The starting design is a 68-residue helical minibinder that lays its first two helices against a helix-turn-helix transcriptional regulator from Atopobiaceae. Every structure and outcome described here is computed, and none rests on a measurement.

Target sequence: MDIGRAIREIATSKNITQADISRTTGLPDAHINQLWKSKIYDPRASILFKVSSALQVTPSDIFNLALEYEHPKDKAD

Starting design: SSEQAFYNVLFPALEKILQERPEEADDVWEELMAATSSDEVRRVLEKYGVGDMAEEVVKAFEAWKAEQ

Predicted structure:
Amino acid sequence: MDIGRAIREIATSKNITQADISRTTGLPDAHINQLWKSKIYDPRASILFKVSSALQVTPSDIFNLALEYEHPKDKAD
Amino acid sequence: SSEQAFYNVLFPALEKILQERPEEADDVWEELMAATSSDEVRRVLEKYGVGDMAEEVVKAFEAWKAEQ
Repeated sequence: MDIGRAIREIATSKNITQADISRTTGLPDAHINQLWKSKIYDPRASILFKVSSALQVTPSDIFNLALEYEHPKDKAD
Repeated sequence: SSEQAFYNVLFPALEKILQERPEEADDVWEELMAATSSDEVRRVLEKYGVGDMAEEVVKAFEAWKAEQ
């Protein structure tokens, strides 16, 4: 499940940059970049909640979008 | 999908744990991801103080697994 892609697409749709997320969450720029590059396959819940808050969505919104990549013809319930 | 429905009820329970036990949220996540039965899911939620939400999460978990 590509959580990093979901984060990138939500951020892009809202014009939120990696720097914006780092500033809002307090997470290092390098950590945000690793999320962006899909190098973190099982992000910690604490990080997921901070990032989702910075994007003004829920963690569920991120996961549901990532699930749609695996089933591109299916719609979310 | 039933998987999406499960996450939609799971994450509010995790958020409550994070508010009350921020140091334990990653452990809860790991234990939930390792769970293979609804009994395990229930035990984890009760262990971390959100047993009042366990029935809702377990019901969604069971519905998801029934579609597998």

On binder helix 1, Phe11 sits among target Leu48, Phe49, Pro59, Ser60 and Phe63. Binder Leu14, Glu15 and Leu18 gather around target Phe49, while binder Glu3, Gln4, Tyr7 and Asn8 follow the target helix that carries Ser60, Phe63, Asn64 and Leu67. From helix 2, Trp29 rests against target Ala45 and Phe63, and Asp26 hydrogen-bonds to target Ala45 and Ser46. Each variant carries substitutions in the binder and is compared with the best design so far, called the reference.

The first variant, Q4S with W29F and M33K, is a better predicted binder. Ser4 hydrogen-bonds to target Asn64, where the glutamine lay against that residue and bonded to its backbone. Phe29 covers target Ala45 and Phe63 with a smaller ring, and Lys33 just reaches target Asp42, whereas the methionine had no steady partner. A positive charge plausibly suits this acidic neighbourhood, although no substitution can be credited alone. The gain comes even though binder Tyr7 leaves target Leu67 and binder Glu30 nears the like charge of Asp42. All three substitutions are carried forward.

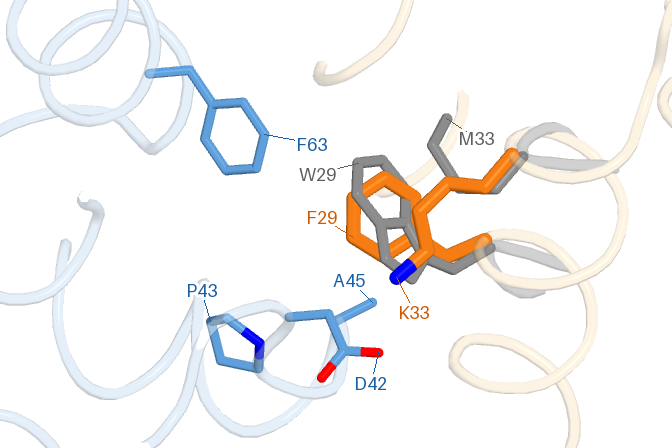
W29F and M33K beside target Asp42, Pro43, Ala45 and Phe63, with old side chains in gray, new ones in orange and target residues in blue. Throughout, dashed lines are the polar contacts of just the one model drawn; the text counts only contacts that most of the models share.

E15G, made alone, is predicted to be beneficial and enters the reference. The glutamate lay against target Phe49, which glycine only grazes. Less contact is therefore preferred here, perhaps because a carboxylate held beside a hydrophobic ring gives up some hydration without gaining a polar partner.

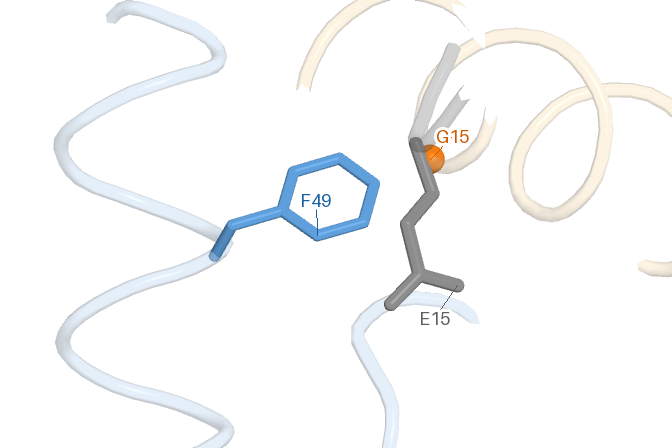
E15G next to target Phe49.

With S1A, S2W and F11Y, the modelled interaction gets much weaker, and the binder can no longer be placed reliably. Ser1 only brushed target Leu67 and Ser2 had no steady contact, whereas Phe11 occupied the largely nonpolar centre of the site. Suspicion falls on the tyrosine hydroxyl, which would be costly to bury there, but the other two substitutions are not excluded.

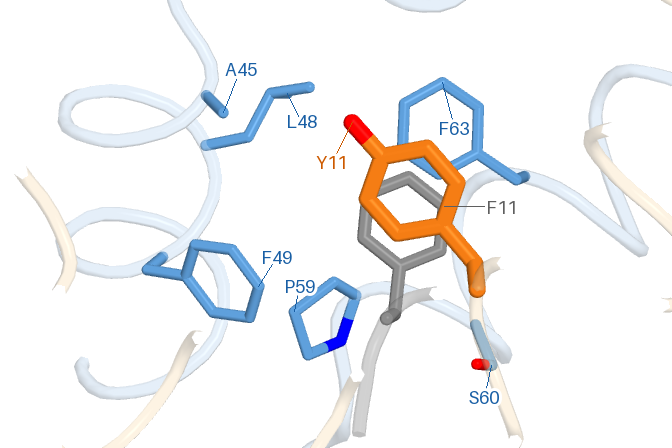
F11Y among target Ala45, Leu48, Phe49, Pro59, Ser60 and Phe63.

The combination of E3M, S4T, D26L and F29T comes out far behind in the prediction, without a dependable binding arrangement. In the reference, Asp26 lies against target Arg44 and hydrogen-bonds to the backbone of Ala45 and Ser46, as well as to the Ser46 side chain. Leucine has no polar group to do this, and threonine at 29 removes the ring that covered target Ala45. Either loss could loosen helix 2, while the other substitutions alter the partners of target Leu67 and Asn64.

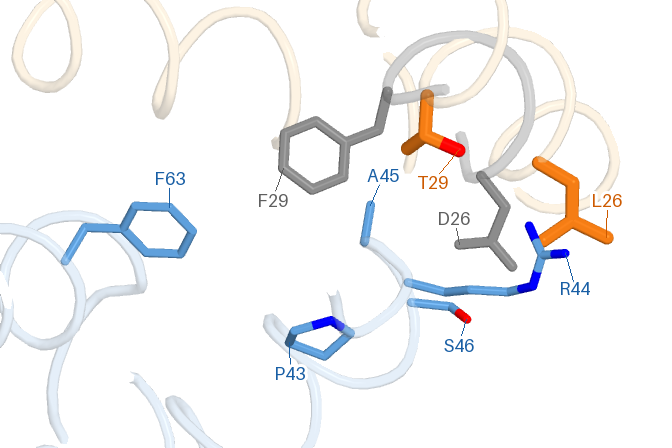
D26L and F29T, with the variant laid onto the reference pose, near target Arg44, Ala45, Ser46 and Phe63.

S4Q, G15E, F29Y and K33Q together give a much poorer predicted binder. Gln4 touches target Asn64 and Leu67 but lacks the serine's hydrogen bond, and Glu15 returns to target Phe49. Tyr29 meets target Leu48 as well as Ala45, while Gln33 stays at the edge of target Asp42 without a complementary charge. Added contact evidently does not ensure improvement. The restored glutamate probably explains part of the decline, since its removal alone was favourable.

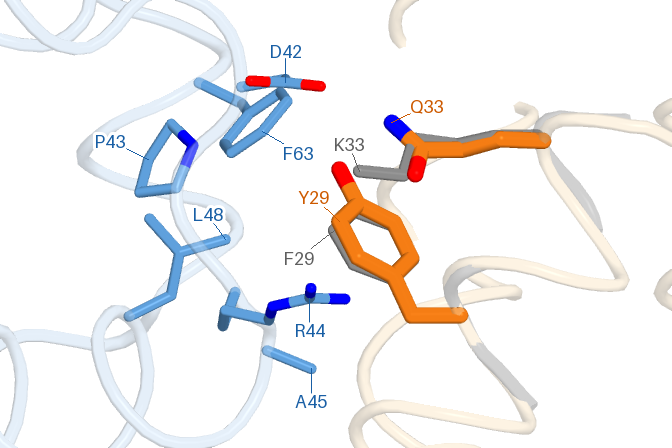
F29Y and K33Q with target Asp42, Pro43, Arg44, Ala45, Leu48 and Phe63.

The pair S2T and N8H is predicted to be deleterious. Position 2 has no steady target contact in either form, but Asn8 hydrogen-bonded to target Asn64, and histidine exchanges that bond for a glancing contact with target Ser60. The lost bond is the likelier cause, as the bulkier ring may be unable to reproduce the amide's geometry.

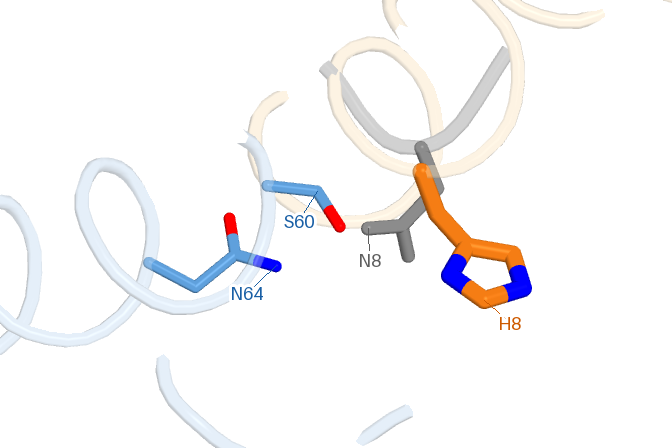
N8H beside target Ser60 and Asn64.

A variant carrying S1T, N8D, L14I and E30W falls far behind the reference in the prediction. Thr1 and Ile14 keep the contacts of their predecessors, and Asp8 hydrogen-bonds to both Ser60 and Asn64 of the target, although the backbone bond from binder Tyr7 to Ser60 disappears. Glu30, which in the current reference forms a salt bridge with target Arg44, gives way to a tryptophan lying against target Asp42. That exchange may be costly, as may a β-branched isoleucine within helix 1, but their effects cannot be separated.

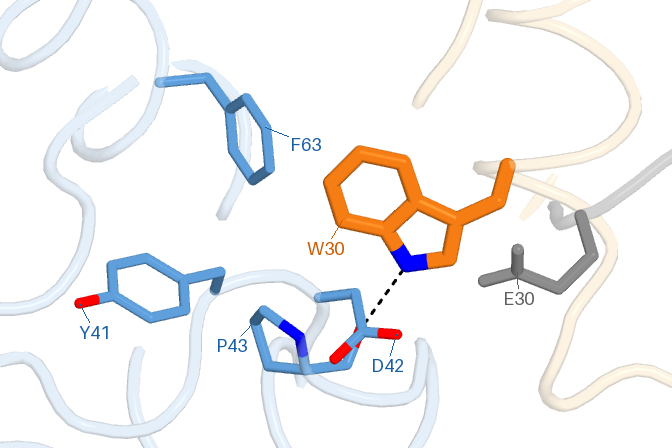
E30W, with the reference binder laid onto the new pose, near target Tyr41, Asp42, Pro43 and Phe63.

F11N with D26L and K33V is predicted to be severely damaging, and no trustworthy complex emerges. The variant puts a small polar amide where Phe11 met hydrophobic target residues, and a hydrocarbon where Asp26 made hydrogen bonds. It also removes the positive charge near target Asp42. A chemical mismatch on both helices is a reasonable reading.

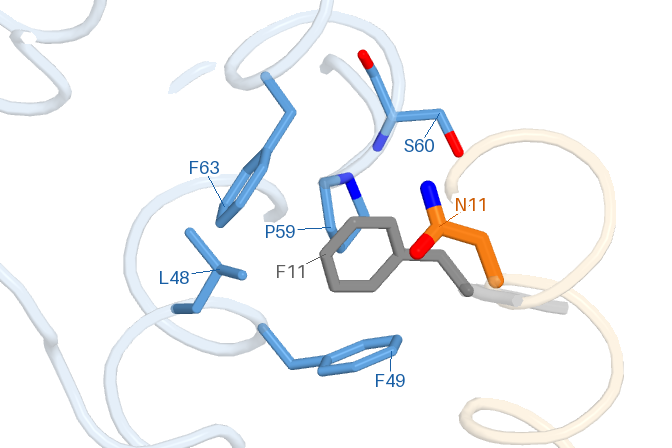
F11N, with the variant laid onto the reference pose, among target Leu48, Phe49, Pro59, Ser60 and Phe63.

The single substitution Y7T makes the modelled interaction far weaker and leaves the binder's position uncertain. Tyr7 lay against target Met1 and Phe63, with its backbone hydrogen-bonded to target Ser60. Threonine retains a hydroxyl but is presumably too short to replace the ring, and it is also less suited to a helix. Here the loss can be assigned to one position.

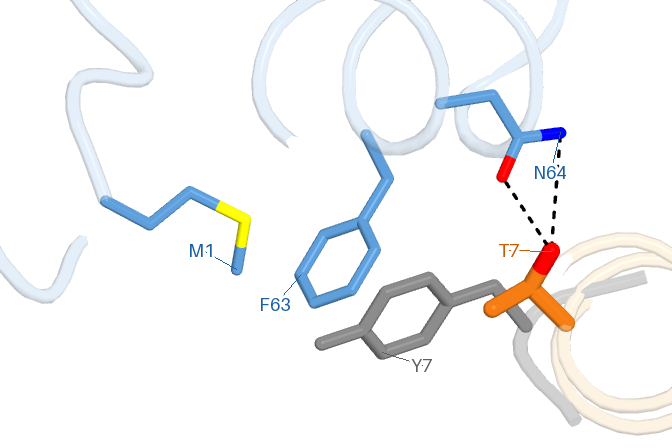
Y7T beside target Met1, Phe63 and Asn64.

Combining E3L, Y7I, N8Q and F11Y yields a far poorer predicted binder, for which no convincing placement is found. The aromatic ring at position 7 is again removed, and position 11 again acquires a hydroxyl. Both changes echo earlier losses and could suffice, so little can be learned about leucine facing target Leu67 or glutamine facing target Asn64.

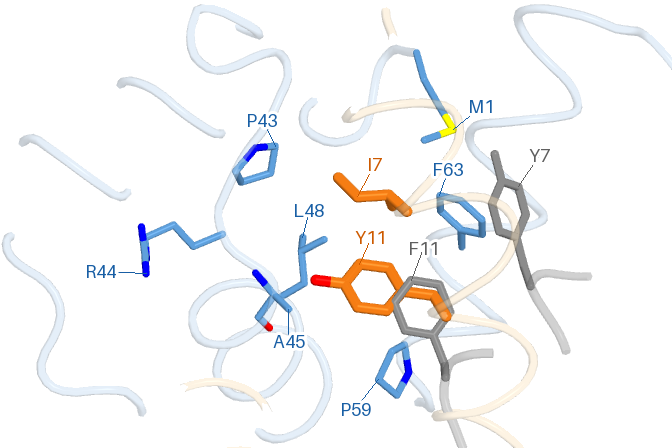
F11Y and Y7I with target residues including Met1, Ala45, Leu48, Pro59 and Phe63.

The set G15E, K33Q and V50A comes out behind in the prediction. Glu15 once more lies against target Phe49, and Gln33 keeps a marginal contact with target Asp42 while losing the one with Pro43. Binder Glu30 also loses its salt bridge to target Arg44, and loop position 50 has no steady target contact before or after. The result is consistent with a penalty for glutamate at 15, possibly compounded by poorer charge pairing on helix 2.

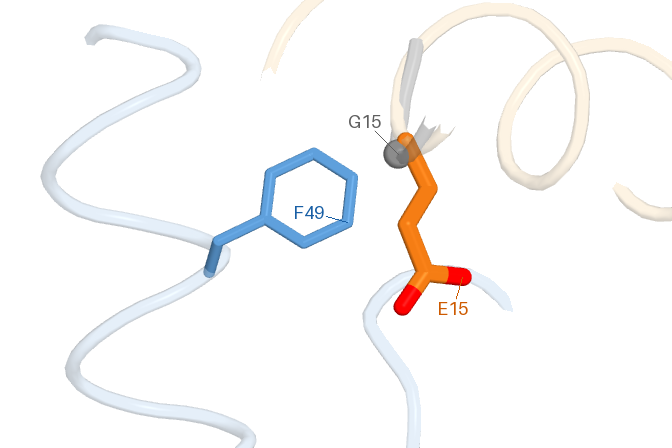
G15E next to target Phe49.

E3R together with A25V is predicted to be advantageous. Arg3 keeps the glutamate's contact with target Leu67 and extends to Met1, while Val25 settles against target Ser46, where alanine had only skimmed Ala45. Both larger side chains may fill out the rim of the interface. The salt bridge between binder Glu30 and target Arg44 is lost here too, so it appears dispensable. This variant becomes the reference.

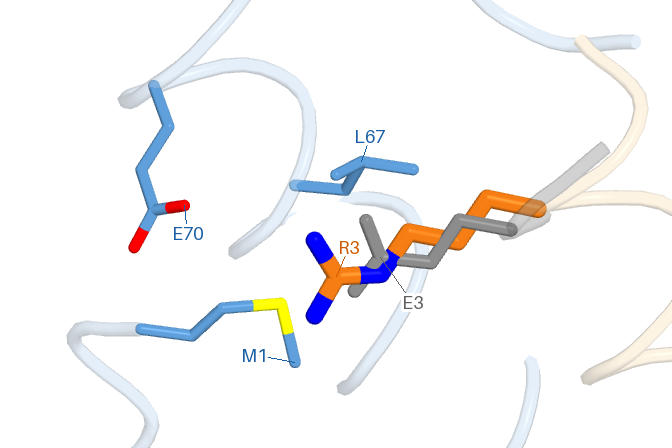
E3R beside target Met1, Leu67 and Glu70.

With N8D, L10M, E24D and R43S, the modelled interaction gets stronger, and all four are retained. Only position 8 has steady target contacts: aspartate preserves the hydrogen bond to target Asn64 and adds one to Ser60, while binder Tyr7 loses its backbone bond to that serine. This double bonding is the most visible explanation, although the other substitutions could act through the binder's fold. Asp8 made the same bonds in the much poorer variant containing L14I and E30W, so any benefit it brings can be outweighed.

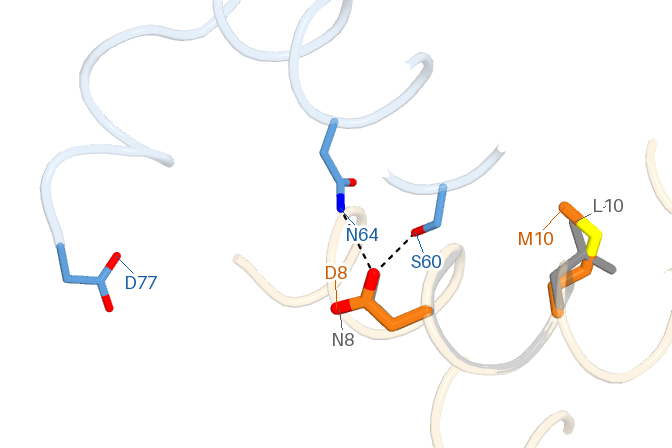
N8D and L10M with target Ser60, Asn64 and Asp77.

L14H and L18E, made together, are predicted to be strongly deleterious, with no well-defined complex. Both leucines lay against target Phe49. Polar and charged replacements probably strip that ring of its hydrophobic cover, in keeping with the earlier preference against glutamate at nearby binder position 15.

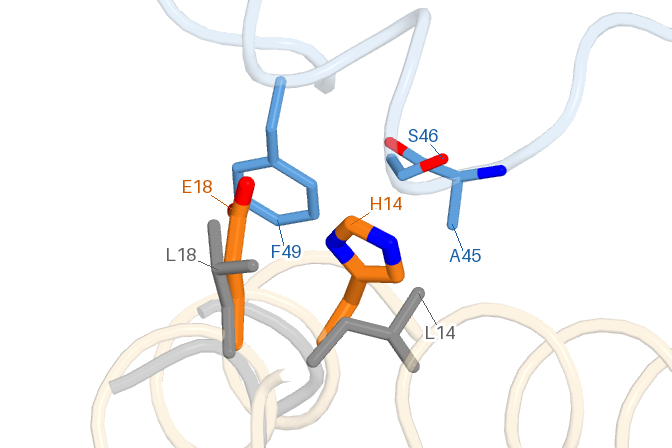
L18E and L14H, with the variant laid onto the reference pose, near target Ala45, Ser46 and Phe49.

D26K alone produces a much poorer predicted binder whose placement is unreliable. Target Ala45 and Ser46 begin a helix, where exposed backbone NH groups suit an acceptor such as the Asp26 carboxylate. The lysine side chain cannot accept those hydrogen bonds and would bring a positive charge beside target Arg44. The aspartate therefore seems to anchor the binder by capping this target helix.

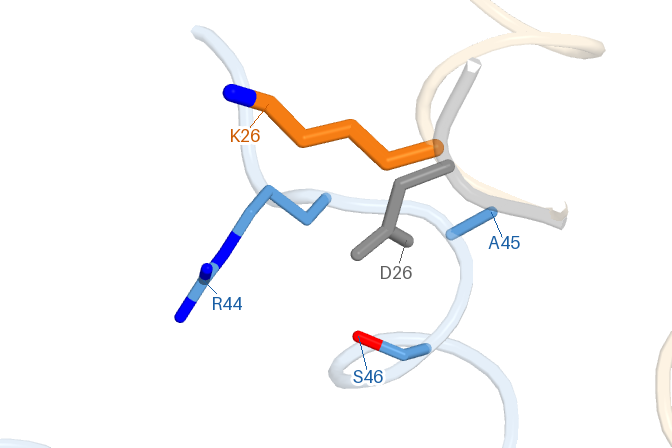
D26K, with the variant laid onto the reference pose, beside target Arg44, Ala45 and Ser46.

The group S1D, F11I, L18M and E30N is predicted to be highly damaging. Ile11 touches the same target residues as Phe11, though perhaps less snugly, and Met18 no longer holds target Phe49. Asp1 trades the serine's contact with target Asp74 for a faint one with His71. Binder Asp8 loses its bond to target Ser60, and binder Phe29 its contact with target Leu48. Removing the Glu30 charge near target Asp42 does not compensate, nor does renewed contact between binder Tyr7 and target Leu67. Erosion of the hydrophobic centre is a plausible cause, and the reference stands.

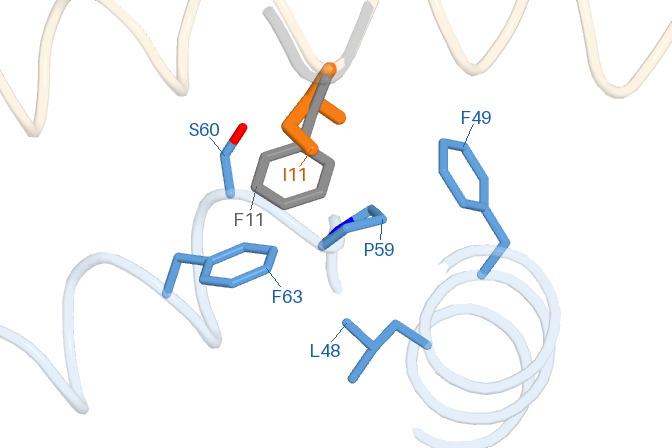
F11I among target Leu48, Phe49, Pro59, Ser60 and Phe63.

The best design overall carries E3R, Q4S, N8D, L10M, E15G, E24D, A25V, W29F, M33K and R43S. It is a far better predicted binder than the starting design, and its interface is modelled with confidence.

Final design: SSRSAFYDVMFPALGKILQERPEDVDDVFEELKAATSSDEVRSVLEKYGVGDMAEEVVKAFEAWKAEQ

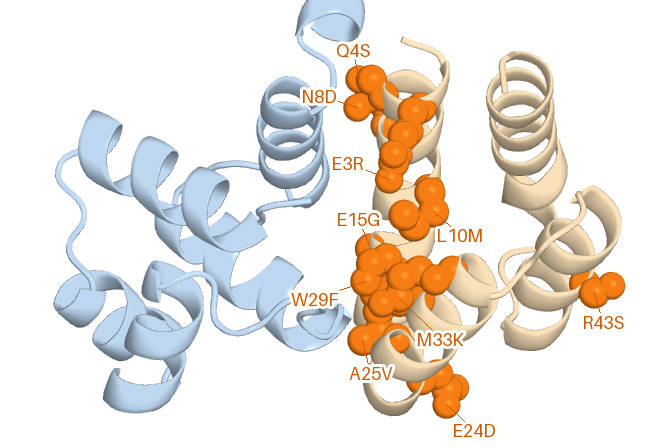
The whole final complex, with the target in pale blue, the binder in pale orange and side chains that differ from the start as orange spheres.

Against this target, the predictions favour a hydrophobic centre flanked by short hydrogen-bonding side chains. Binder Phe11 lies among target Phe49, Pro59, Ser60 and Phe63, supported by Tyr7 against target Met1 and Phe63, and by Phe29 against target Ala45, Leu48 and Phe63. Leucines at binder positions 14 and 18 cover target Phe49. On one flank, binder Asp26 caps the target helix at Ala45 and Ser46; on the other, binder Ser4 and Asp8 bond to target Asn64, with Asp8 also reaching Ser60. At the rim, the favoured design places Arg3 on target Leu67, Val25 on target Ser46 and Lys33 in a salt bridge with target Asp42.

The firmest predicted preferences come from single substitutions: tyrosine over threonine at 7, glycine over glutamate at 15, and aspartate over lysine at 26. Less directly, the combined variants argue against tyrosine, asparagine or isoleucine at 11, polar residues at 14 and 18, histidine at 8 and leucine at 26. In general, the predictions favour keeping charge away from target Phe49 and placing carboxylates where the target offers hydrogen-bond donors.